The target is an anti-sigma factor antagonist from Mycobacteriaceae.

Target sequence: MNLILDLDATARSATLRIDGDLDFATTRELTATVTELLRDQPALRHLHLDFADLTFCDSVGLSGLLLVRRRTARVGIQLHLANRPGHLERILDVTGILEHLTSRPEVTTRRGPGQADEGTG

Starting nanobody binder, numbered sequentially along the chain: QVQLVESGGGSVQAGGSLRLSCAASGNTSSIKIMGWFRQAPGKEREGVAALSVDIGLKYYADSVKGRFTVSLDNAKNTVYLQMNSLKPEDTALYYCAARGRSSLNGLLDPGAYDYWGQGTQVTVSA

Predicted complex (target, then binder):
């Protein structure tokens, strides 16, 4: 699997183009890349996964997409799934998770357990 | 210590192709990011492409997207730059660089790299 990054600082967006298989052997590369990207690009607001060259995706790959969704949502980043080939469309349709993966993130205002007051700096 | 040696430079006509190689030696397991840079006469050194060794992530300057491909052969500790559809504007001294930090910040920033090769000349004639 090859991951090609494109950053657009003006749009506050990143694109990861996934070339090859997303499976048990390769999913960790995707999830590790997203983790580092989110850490290193705090201004980011959009993450695009480009599947135009995706050749295969199994259940481990799908679990990887769910993890990516969890991580982007935690920091208020919108996840986009672009150029989905038919085999990916079918998996997403059968599992019913596409709407979840691409839904608007909800950023939690966390201060610690049990805190819900205004921001006390 | 890390040593980097570039090769594969030369002269080619516009539209042609070249493949640059960068052989790494020494403490190569410490390398996290490798990059290609270039410097044309009278210009500042600019980033061309970068590769994260551990995760295989690739990043390209806008001026070379679709024409250049960076790749790694881990068994040989060698990074390649395949340059296709070359233009006279690609004429420059090309440098290989490496760093031990895995951060994805400054992938095309010369100041973010610790080890440098000597450079290999690429000349593209009209």
């Amino acid at each position: 699997m090859n991951l090609i990054l494109d950053l657009d600082a003006t749009a506050r967006s990143a694109t990861l183009r996934i070339d090859g298989d997303l499976d048990f052997a390769t999913t960790r590369e995707l999830t590790a890349t997203v983790t580092e990207l989110l850490r290193d690009q705090p201004a980011l607001r959009h993450l695009h996964l480009d599947f135009a060259d995706l050749t295969f995706c199994d259940s481990v790959g799908l679990s990887g997409l769910l993890l990516v969704r969890r991580r982007t949502a935690r920091v208020g980043i919108q996840l986009h799934l672009a150029n989905r080939p038919g085999h990916l469309e079918r998996i997403l349709d059968v599992t019913g998770i596409l709407e979840h993966l691409t839904s608007r993130p909800e950023v939690t205002t966390r201060r610690g357990p049990g805190q819900a007051d205004e921001g006390t700096g | 210590q890390v040593q980097l040696v570039e090769s594969g430079g030369g002269s080619v006509q516009a539209g042609g192709s070249l493949r640059l190689s960068c052989a790494a030696s020494g403490n190569t397991s410490s390398i996290k990011i490798m990059g290609w840079f270039r410097q044309a006469p009278g210009k500042e050194r600019e980033g061309v492409a970068a590769l994260s060794v551990d995760i295989g992530l690739k990043y390209y300057a806008d001026s070379v997207k679709g024409r250049f491909t960076v790749s790694l052969d881990n068994a040989k500790n060698t990074v390649y730059l395949q340059m296709n559809s070359l233009k006279p504007e690609d004429t420059a001294l090309y440098y290989c660089a490496a760093r031990g930090r895995s951060s994805l910040n400054g992938l095309l920033d010369p100041g973010a790299y610790d080890y440098w090769g000597q450079g290999t000349q690429v000349t593209v004639s009209a």

All structures and effects on binding are computed, not measured.

The first mutant carries Leu57Gln in the binder's CDR2, where leucine rests against target Leu3, Leu5 and Thr33. Predicted affinity is far lower, and the starting design remains the running best. No reliable binding mode emerges, probably because a polar amide suits this largely hydrophobic patch poorly.

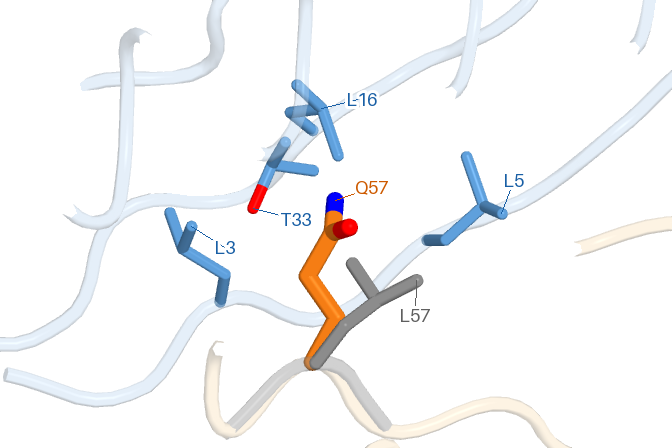
Leu57Gln overlaid on the earlier design's pose near target Leu3, Leu5, Leu16 and Thr33, with the old side chain gray, the new one orange and target residues blue. Only one of the repeated predictions is pictured each time, with dashes for its possible hydrogen bonds; the discussion ignores those that don't recur across predictions.

The next mutant combines Ile55Leu, Tyr59Asp and Asn105Ser. On the target, Ile55 touches Thr33, Tyr59 covers Leu5, Asp6 and Leu7, and Asn105 contacts Asp40 and hydrogen-bonds to Gln41. The set lowers predicted affinity and is dropped. Leu55 additionally reaches target Ala32 and Glu36, and Ser105 hydrogen-bonds to Asp40 and Gln41, but Asp59 only grazes Leu5. Losing the aromatic cover is a plausible cause, although no mutation is isolated.

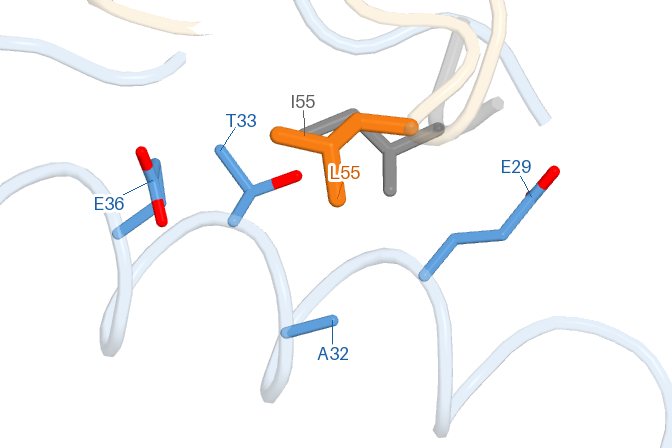
Ile55Leu beside target Glu29, Ala32, Thr33 and Glu36.

Ser103Arg replaces a CDR3 serine that just reaches target Asp40. Predicted affinity is lower, so the serine stays. Arg103 forms a salt bridge with Asp40, but binder Asn105 stops packing against that residue, suggesting that the ion pair displaces a more useful contact.

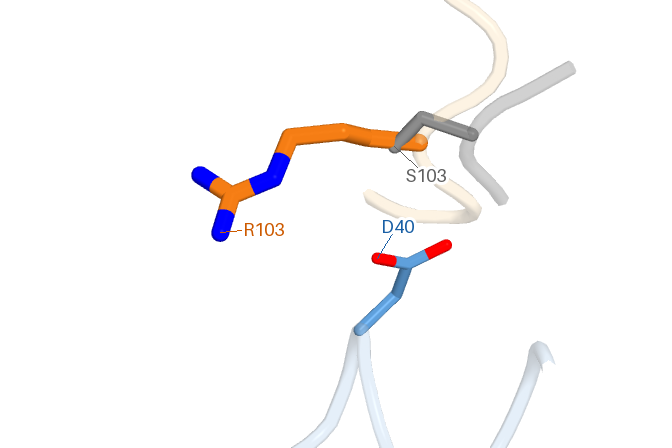
Ser103Arg beside target Asp40.

Gly56Asp, Leu104Met and Leu107Arg are tested together. Gly56 and Leu107 lightly touch target Leu3 and Leu5, respectively, while Leu104 lies against Glu36 and Leu37 and makes a backbone hydrogen bond to Asp40. With far lower predicted affinity, this mutant is discarded. It has no dependable modelled placement; new charges near target leucines or the altered shape at position 104 could be responsible.

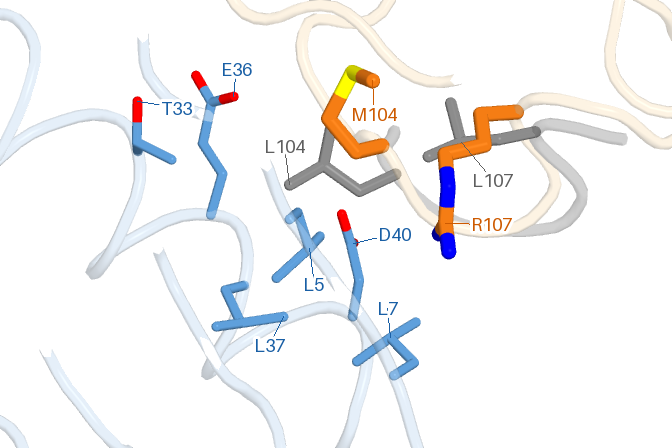
Leu104Met and Leu107Arg near target Leu5, Leu7, Glu36, Leu37 and Asp40.

Ser52Arg and Gly56Asn alter CDR2, where Ser52 has no consistent target contact and Gly56 skims target Leu3. Predicted affinity is higher, and this mutant becomes the running best. Arg52 forms a salt bridge with target Glu36. Asn56 hydrogen-bonds to target Asn2 and the Met1 backbone, and pairs backbone to backbone with Leu3. Both mutations add polar contacts where there was little before, and either may contribute.

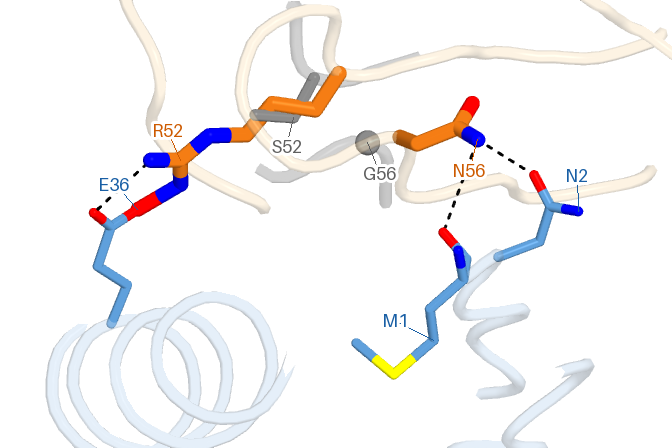
Gly56Asn and Ser52Arg with target Met1, Asn2 and Glu36.

Leu104Asn changes the binder leucine that sits against target Leu37 and bonds through its backbone to Asp40. The result is a far lower predicted affinity, and leucine is retained. The complex is no longer modelled with certainty. Asparagine is similar in size but polar, so nonpolar contact with the target helix probably matters here.

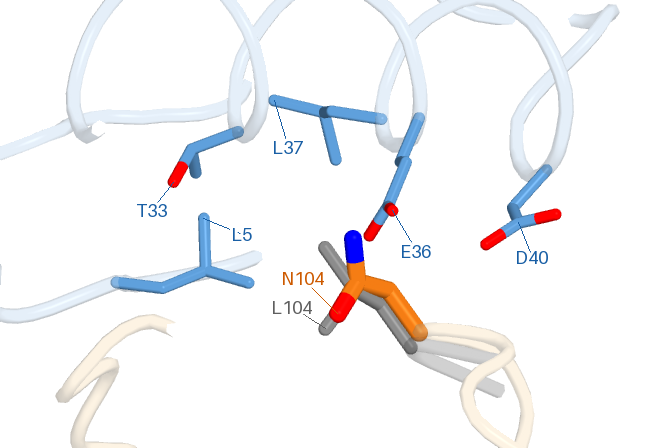
Leu104Asn near target Leu5, Thr33, Glu36, Leu37 and Asp40.

Ile55Leu is now tested alone, again replacing the isoleucine on target Thr33. Predicted affinity is far higher, making this the running best. Leu55 still contacts Thr33, and neighboring Asn56 gains a hydrogen bond to target Glu29. Moving the side-chain branch away from the backbone may let the loop settle more favorably. The earlier loss with Ile55Leu therefore probably reflects its companion mutations or the different background.

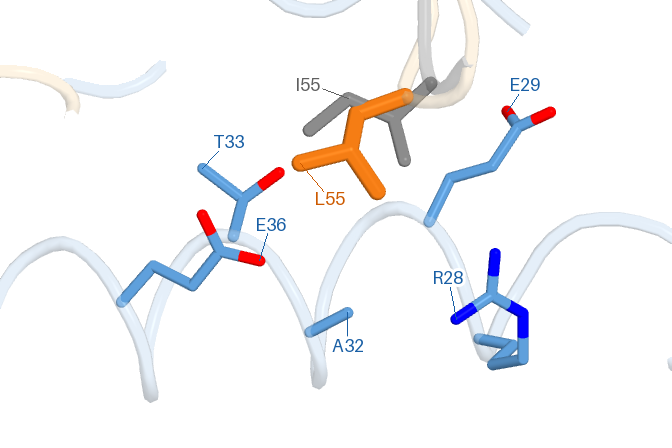
Ile55Leu beside target Arg28, Glu29, Ala32, Thr33 and Glu36.

Another mutant carries Asp54Glu, Ser103Ala and Leu104Ala. Asp54 and Ser103 make only marginal contacts, with target Arg28 and Glu29 and with Asp40, whereas Leu104 fits against Glu36, Leu37 and Asp40. Predicted affinity ends up far lower than for the running best, which stands. No convincing complex is obtained. Truncating Leu104 removes the most contact and is the likeliest cause, though the other mutations may contribute.

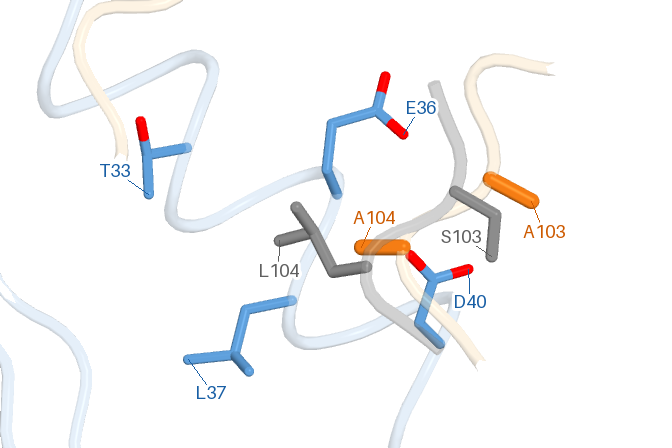
Leu104Ala and Ser103Ala near target Thr33, Glu36, Leu37 and Asp40.

Asn105Arg replaces the binder residue that touches target Asp40 and hydrogen-bonds to Gln41. Predicted affinity is essentially unchanged, and the mutation is not adopted. Arg105 keeps the Asp40 contact and exchanges the Gln41 bond for one to the Asp40 backbone, apparently an even trade.

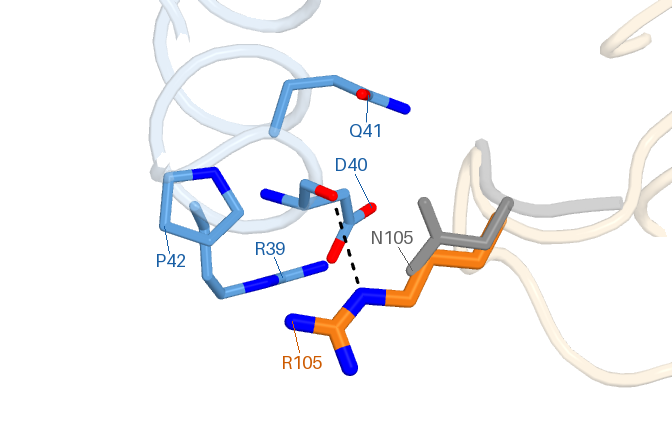
Asn105Arg beside target Arg39, Asp40, Gln41 and Pro42.

Tyr59Lys is paired with Leu104Trp. Tyr59 lies over target Leu5 and Leu7, and Leu104 over Glu36, Leu37 and Asp40. The pair gives far lower predicted affinity and is rejected. Lys59 gains a salt bridge with target Asp6 but loses Leu7. Trp104 reaches Leu5 and Thr33 while losing Glu36, and binder Asn105 no longer packs against Asp40. The new contacts seem unable to offset the lost tyrosine, the bulk of tryptophan, or both.

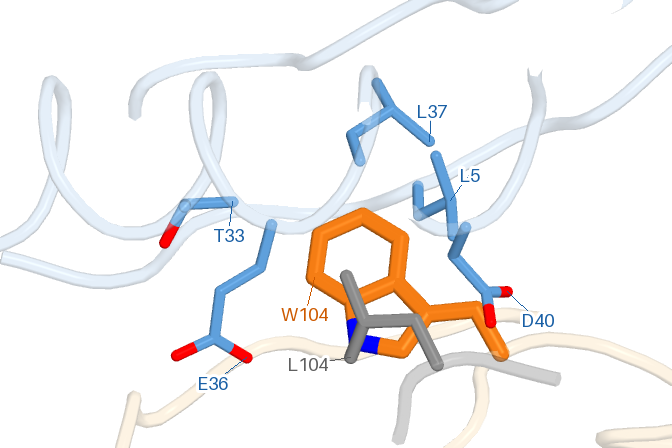
Leu104Trp near target Leu5, Thr33, Glu36, Leu37 and Asp40.

Gly111Ala adds a methyl group at a CDR3 position without persistent target contact. Predicted affinity holds level, and glycine is kept. Alanine also stays clear of the target, which likely explains the neutral result.

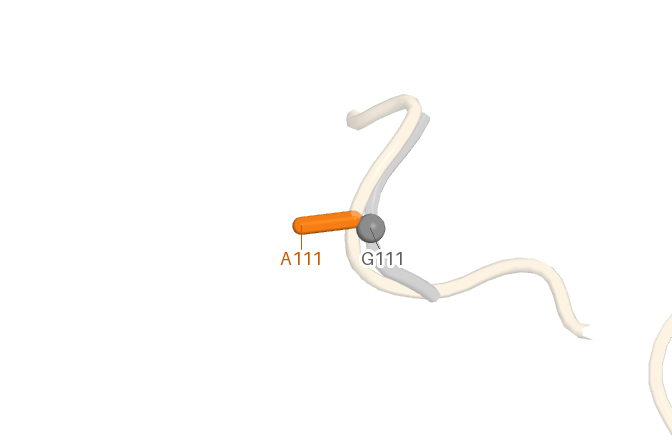
Gly111Ala, with no target residue close enough to be drawn.

Asn105Tyr and Leu107Ile change the binder's contact with target Asp40 and Gln41 and its glancing contact with Leu5. Predicted affinity is far lower, and neither is kept. Tyr105 loses the Gln41 bond and only brushes Asp40, Ile107 leaves the target, and binder Leu104 loses Glu36. Binder Arg52 and Leu55 gain packing with Glu36 and Ala32, but this apparently cannot compensate for a looser CDR3.

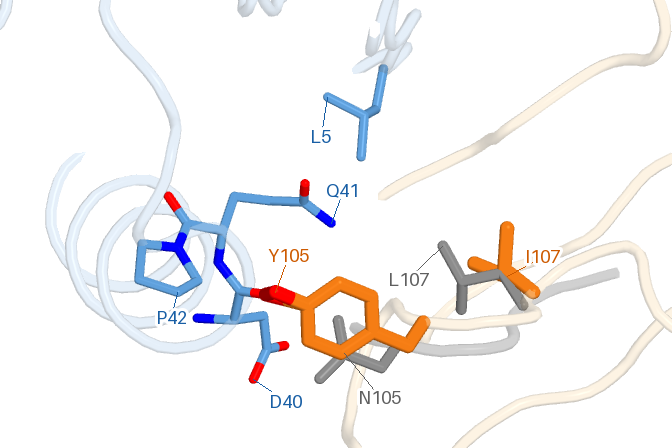
Asn105Tyr and Leu107Ile near target Leu5, Asp40, Gln41 and Pro42.

Leu55Trp, Leu57Asn and Leu104His replace three binder leucines, which together contact target Leu3, Leu5, Thr33, Glu36, Leu37 and Asp40. Far lower predicted affinity leaves the running best in place. The binding mode becomes uncertain, consistent with the single polar substitutions at 57 and 104, although individual effects cannot be separated.

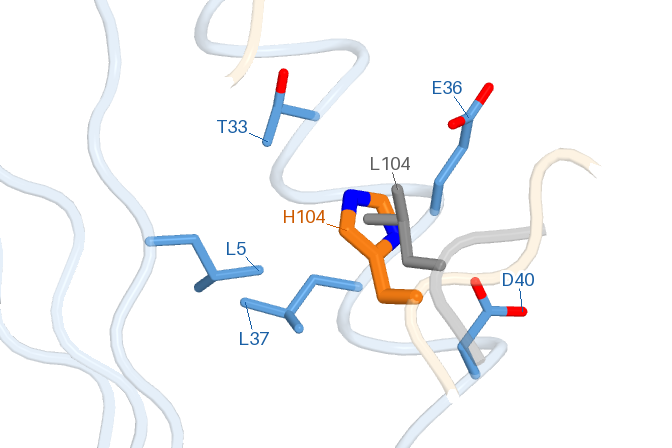
Leu104His near target Leu5, Thr33, Glu36, Leu37 and Asp40.

Asp54Trp replaces a CDR2 aspartate at the fringe of target Arg28 and Glu29. Predicted affinity drops far lower, so aspartate stays. Trp54 finds no stable target contact, while binder Leu55 comes against Glu29 and Asn56 loses its hydrogen bond there. The effect is probably indirect, through the shape of the loop.

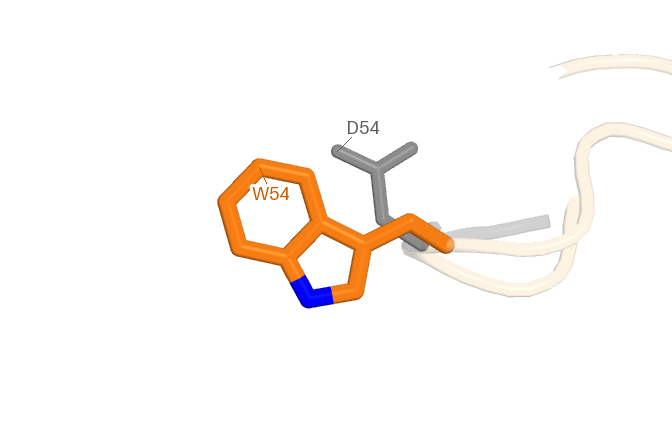
Asp54Trp, with no target residue close enough to be drawn.

Ser102Arg lengthens a CDR3 residue that scarcely meets target Glu36. There is no appreciable change in predicted affinity, and the mutation is left out. Binder Lys58 regains a hydrogen bond to target Asn2, but Arg102 remains peripheral and forms no salt bridge, so its charge probably adds little.

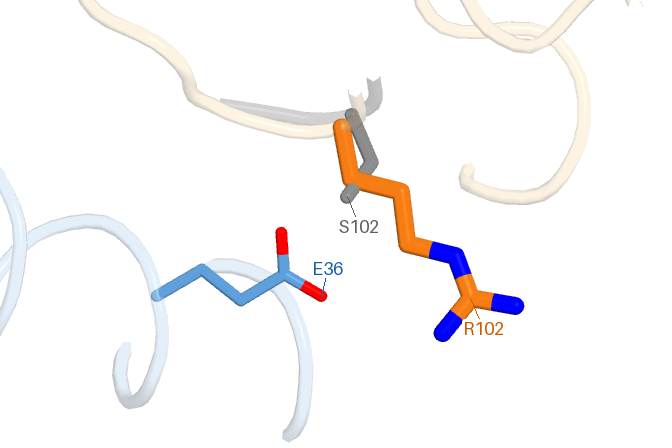
Ser102Arg near target Glu36.

Leu55Asn and Lys58Trp alter the binder leucine on target Thr33 and the lysine whose backbone pairs with target Leu3 and Leu5. Predicted affinity is far lower, and both are discarded. Asn55 hydrogen-bonds to Thr33, Trp58 keeps the pairing and touches Ile4, and binder Ser103 bonds to Asp40. However, binder Asn56 loses its bonds to Met1 and Glu29, and Leu57 loses Leu3, suggesting that one or both mutations unseat CDR2.

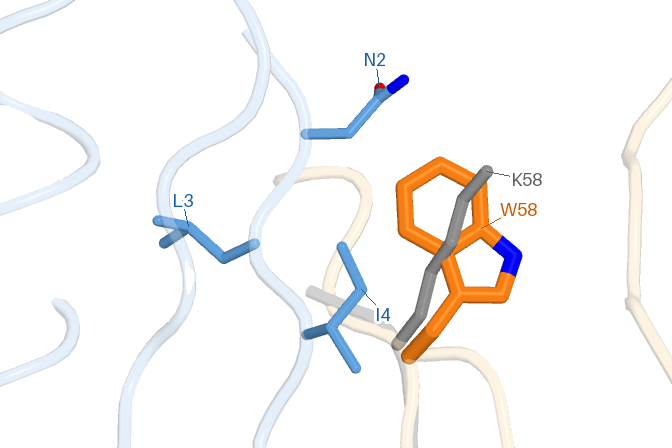
Lys58Trp beside target Asn2, Leu3 and Ile4.

Leu55Phe puts an aromatic ring in place of the leucine on target Thr33. This lowers predicted affinity, and Leu55 is retained. Phe55 contacts target Glu29 and Ala32 instead of Thr33, and binder Asn56 again loses its Glu29 bond. The ring seems too large for the position leucine occupies.

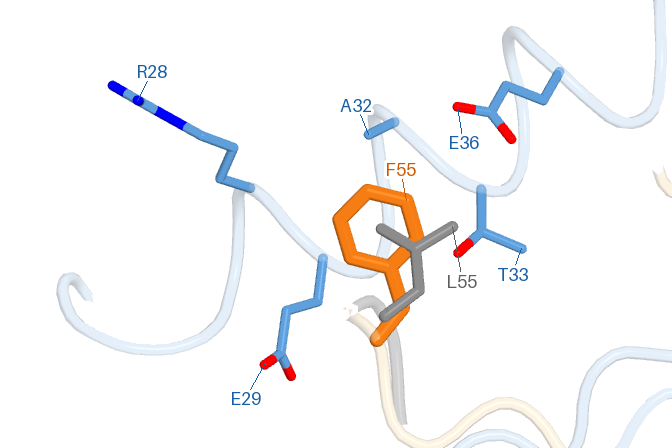
Leu55Phe beside target Arg28, Glu29, Ala32, Thr33 and Glu36.

Ser30Ile, Lys58Met and Arg101Asp are introduced together. Ser30 in CDR1 and Arg101 in CDR3 have no lasting target contact, while Lys58 pairs through its backbone with target Leu3 and Leu5. Predicted affinity is higher, and the mutant becomes the running best. Met58 preserves the pairing and lies against target Asn2, although binder Asn56 loses its Met1 bond. Ile30 and Asp101 stay off the target. The methionine contact may help, but indirect effects of the other two cannot be excluded.

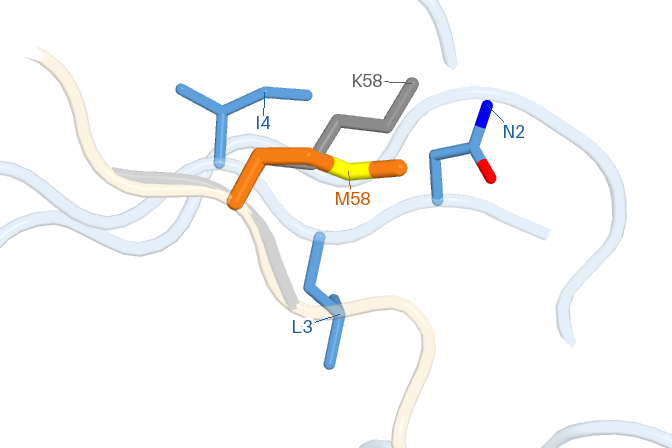
Lys58Met beside target Asn2, Leu3 and Ile4.

The best design overall carries Ser30Ile, Ser52Arg, Ile55Leu, Gly56Asn, Lys58Met and Arg101Asp. Its interface is confidently modelled, and its predicted affinity is far higher than that of the starting design.

Final sequence: QVQLVESGGGSVQAGGSLRLSCAASGNTSIIKIMGWFRQAPGKEREGVAALRVDLNLMYYADSVKGRFTVSLDNAKNTVYLQMNSLKPEDTALYYCAARGDSSLNGLLDPGAYDYWGQGTQVTVSA

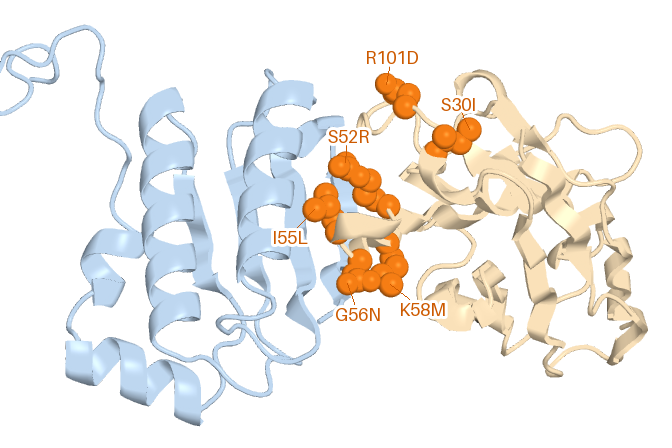
The final complex, with the target pale blue, the binder pale orange and side chains that differ from the start as orange spheres.

Against this target, the predictions favor a CDR2 that pairs with the N-terminal strand through the backbones of binder residues 56 and 58, surrounded by well-fitting hydrophobic side chains. These are Leu57 on target Leu3 and Thr33, Tyr59 on Leu5 and Leu7, and Leu55 on Thr33, where leucine is preferred to isoleucine or phenylalanine. In CDR3, Leu104 covers target Leu37 and its neighbors, and every mutant replacing it has far lower predicted affinity. Framework Tyr60 and Lys65 contact target Ile4 and Asp6 but are not varied.

The favored polar contacts include binder Arg52 with target Glu36, Asn56 with Glu29, and Asn105 with Gln41, although arginine serves about as well at 105. The predictions argue against polar residues at 57 or 104, bulky aromatics at 54 or 55, and new salt bridges that come at the expense of existing packing.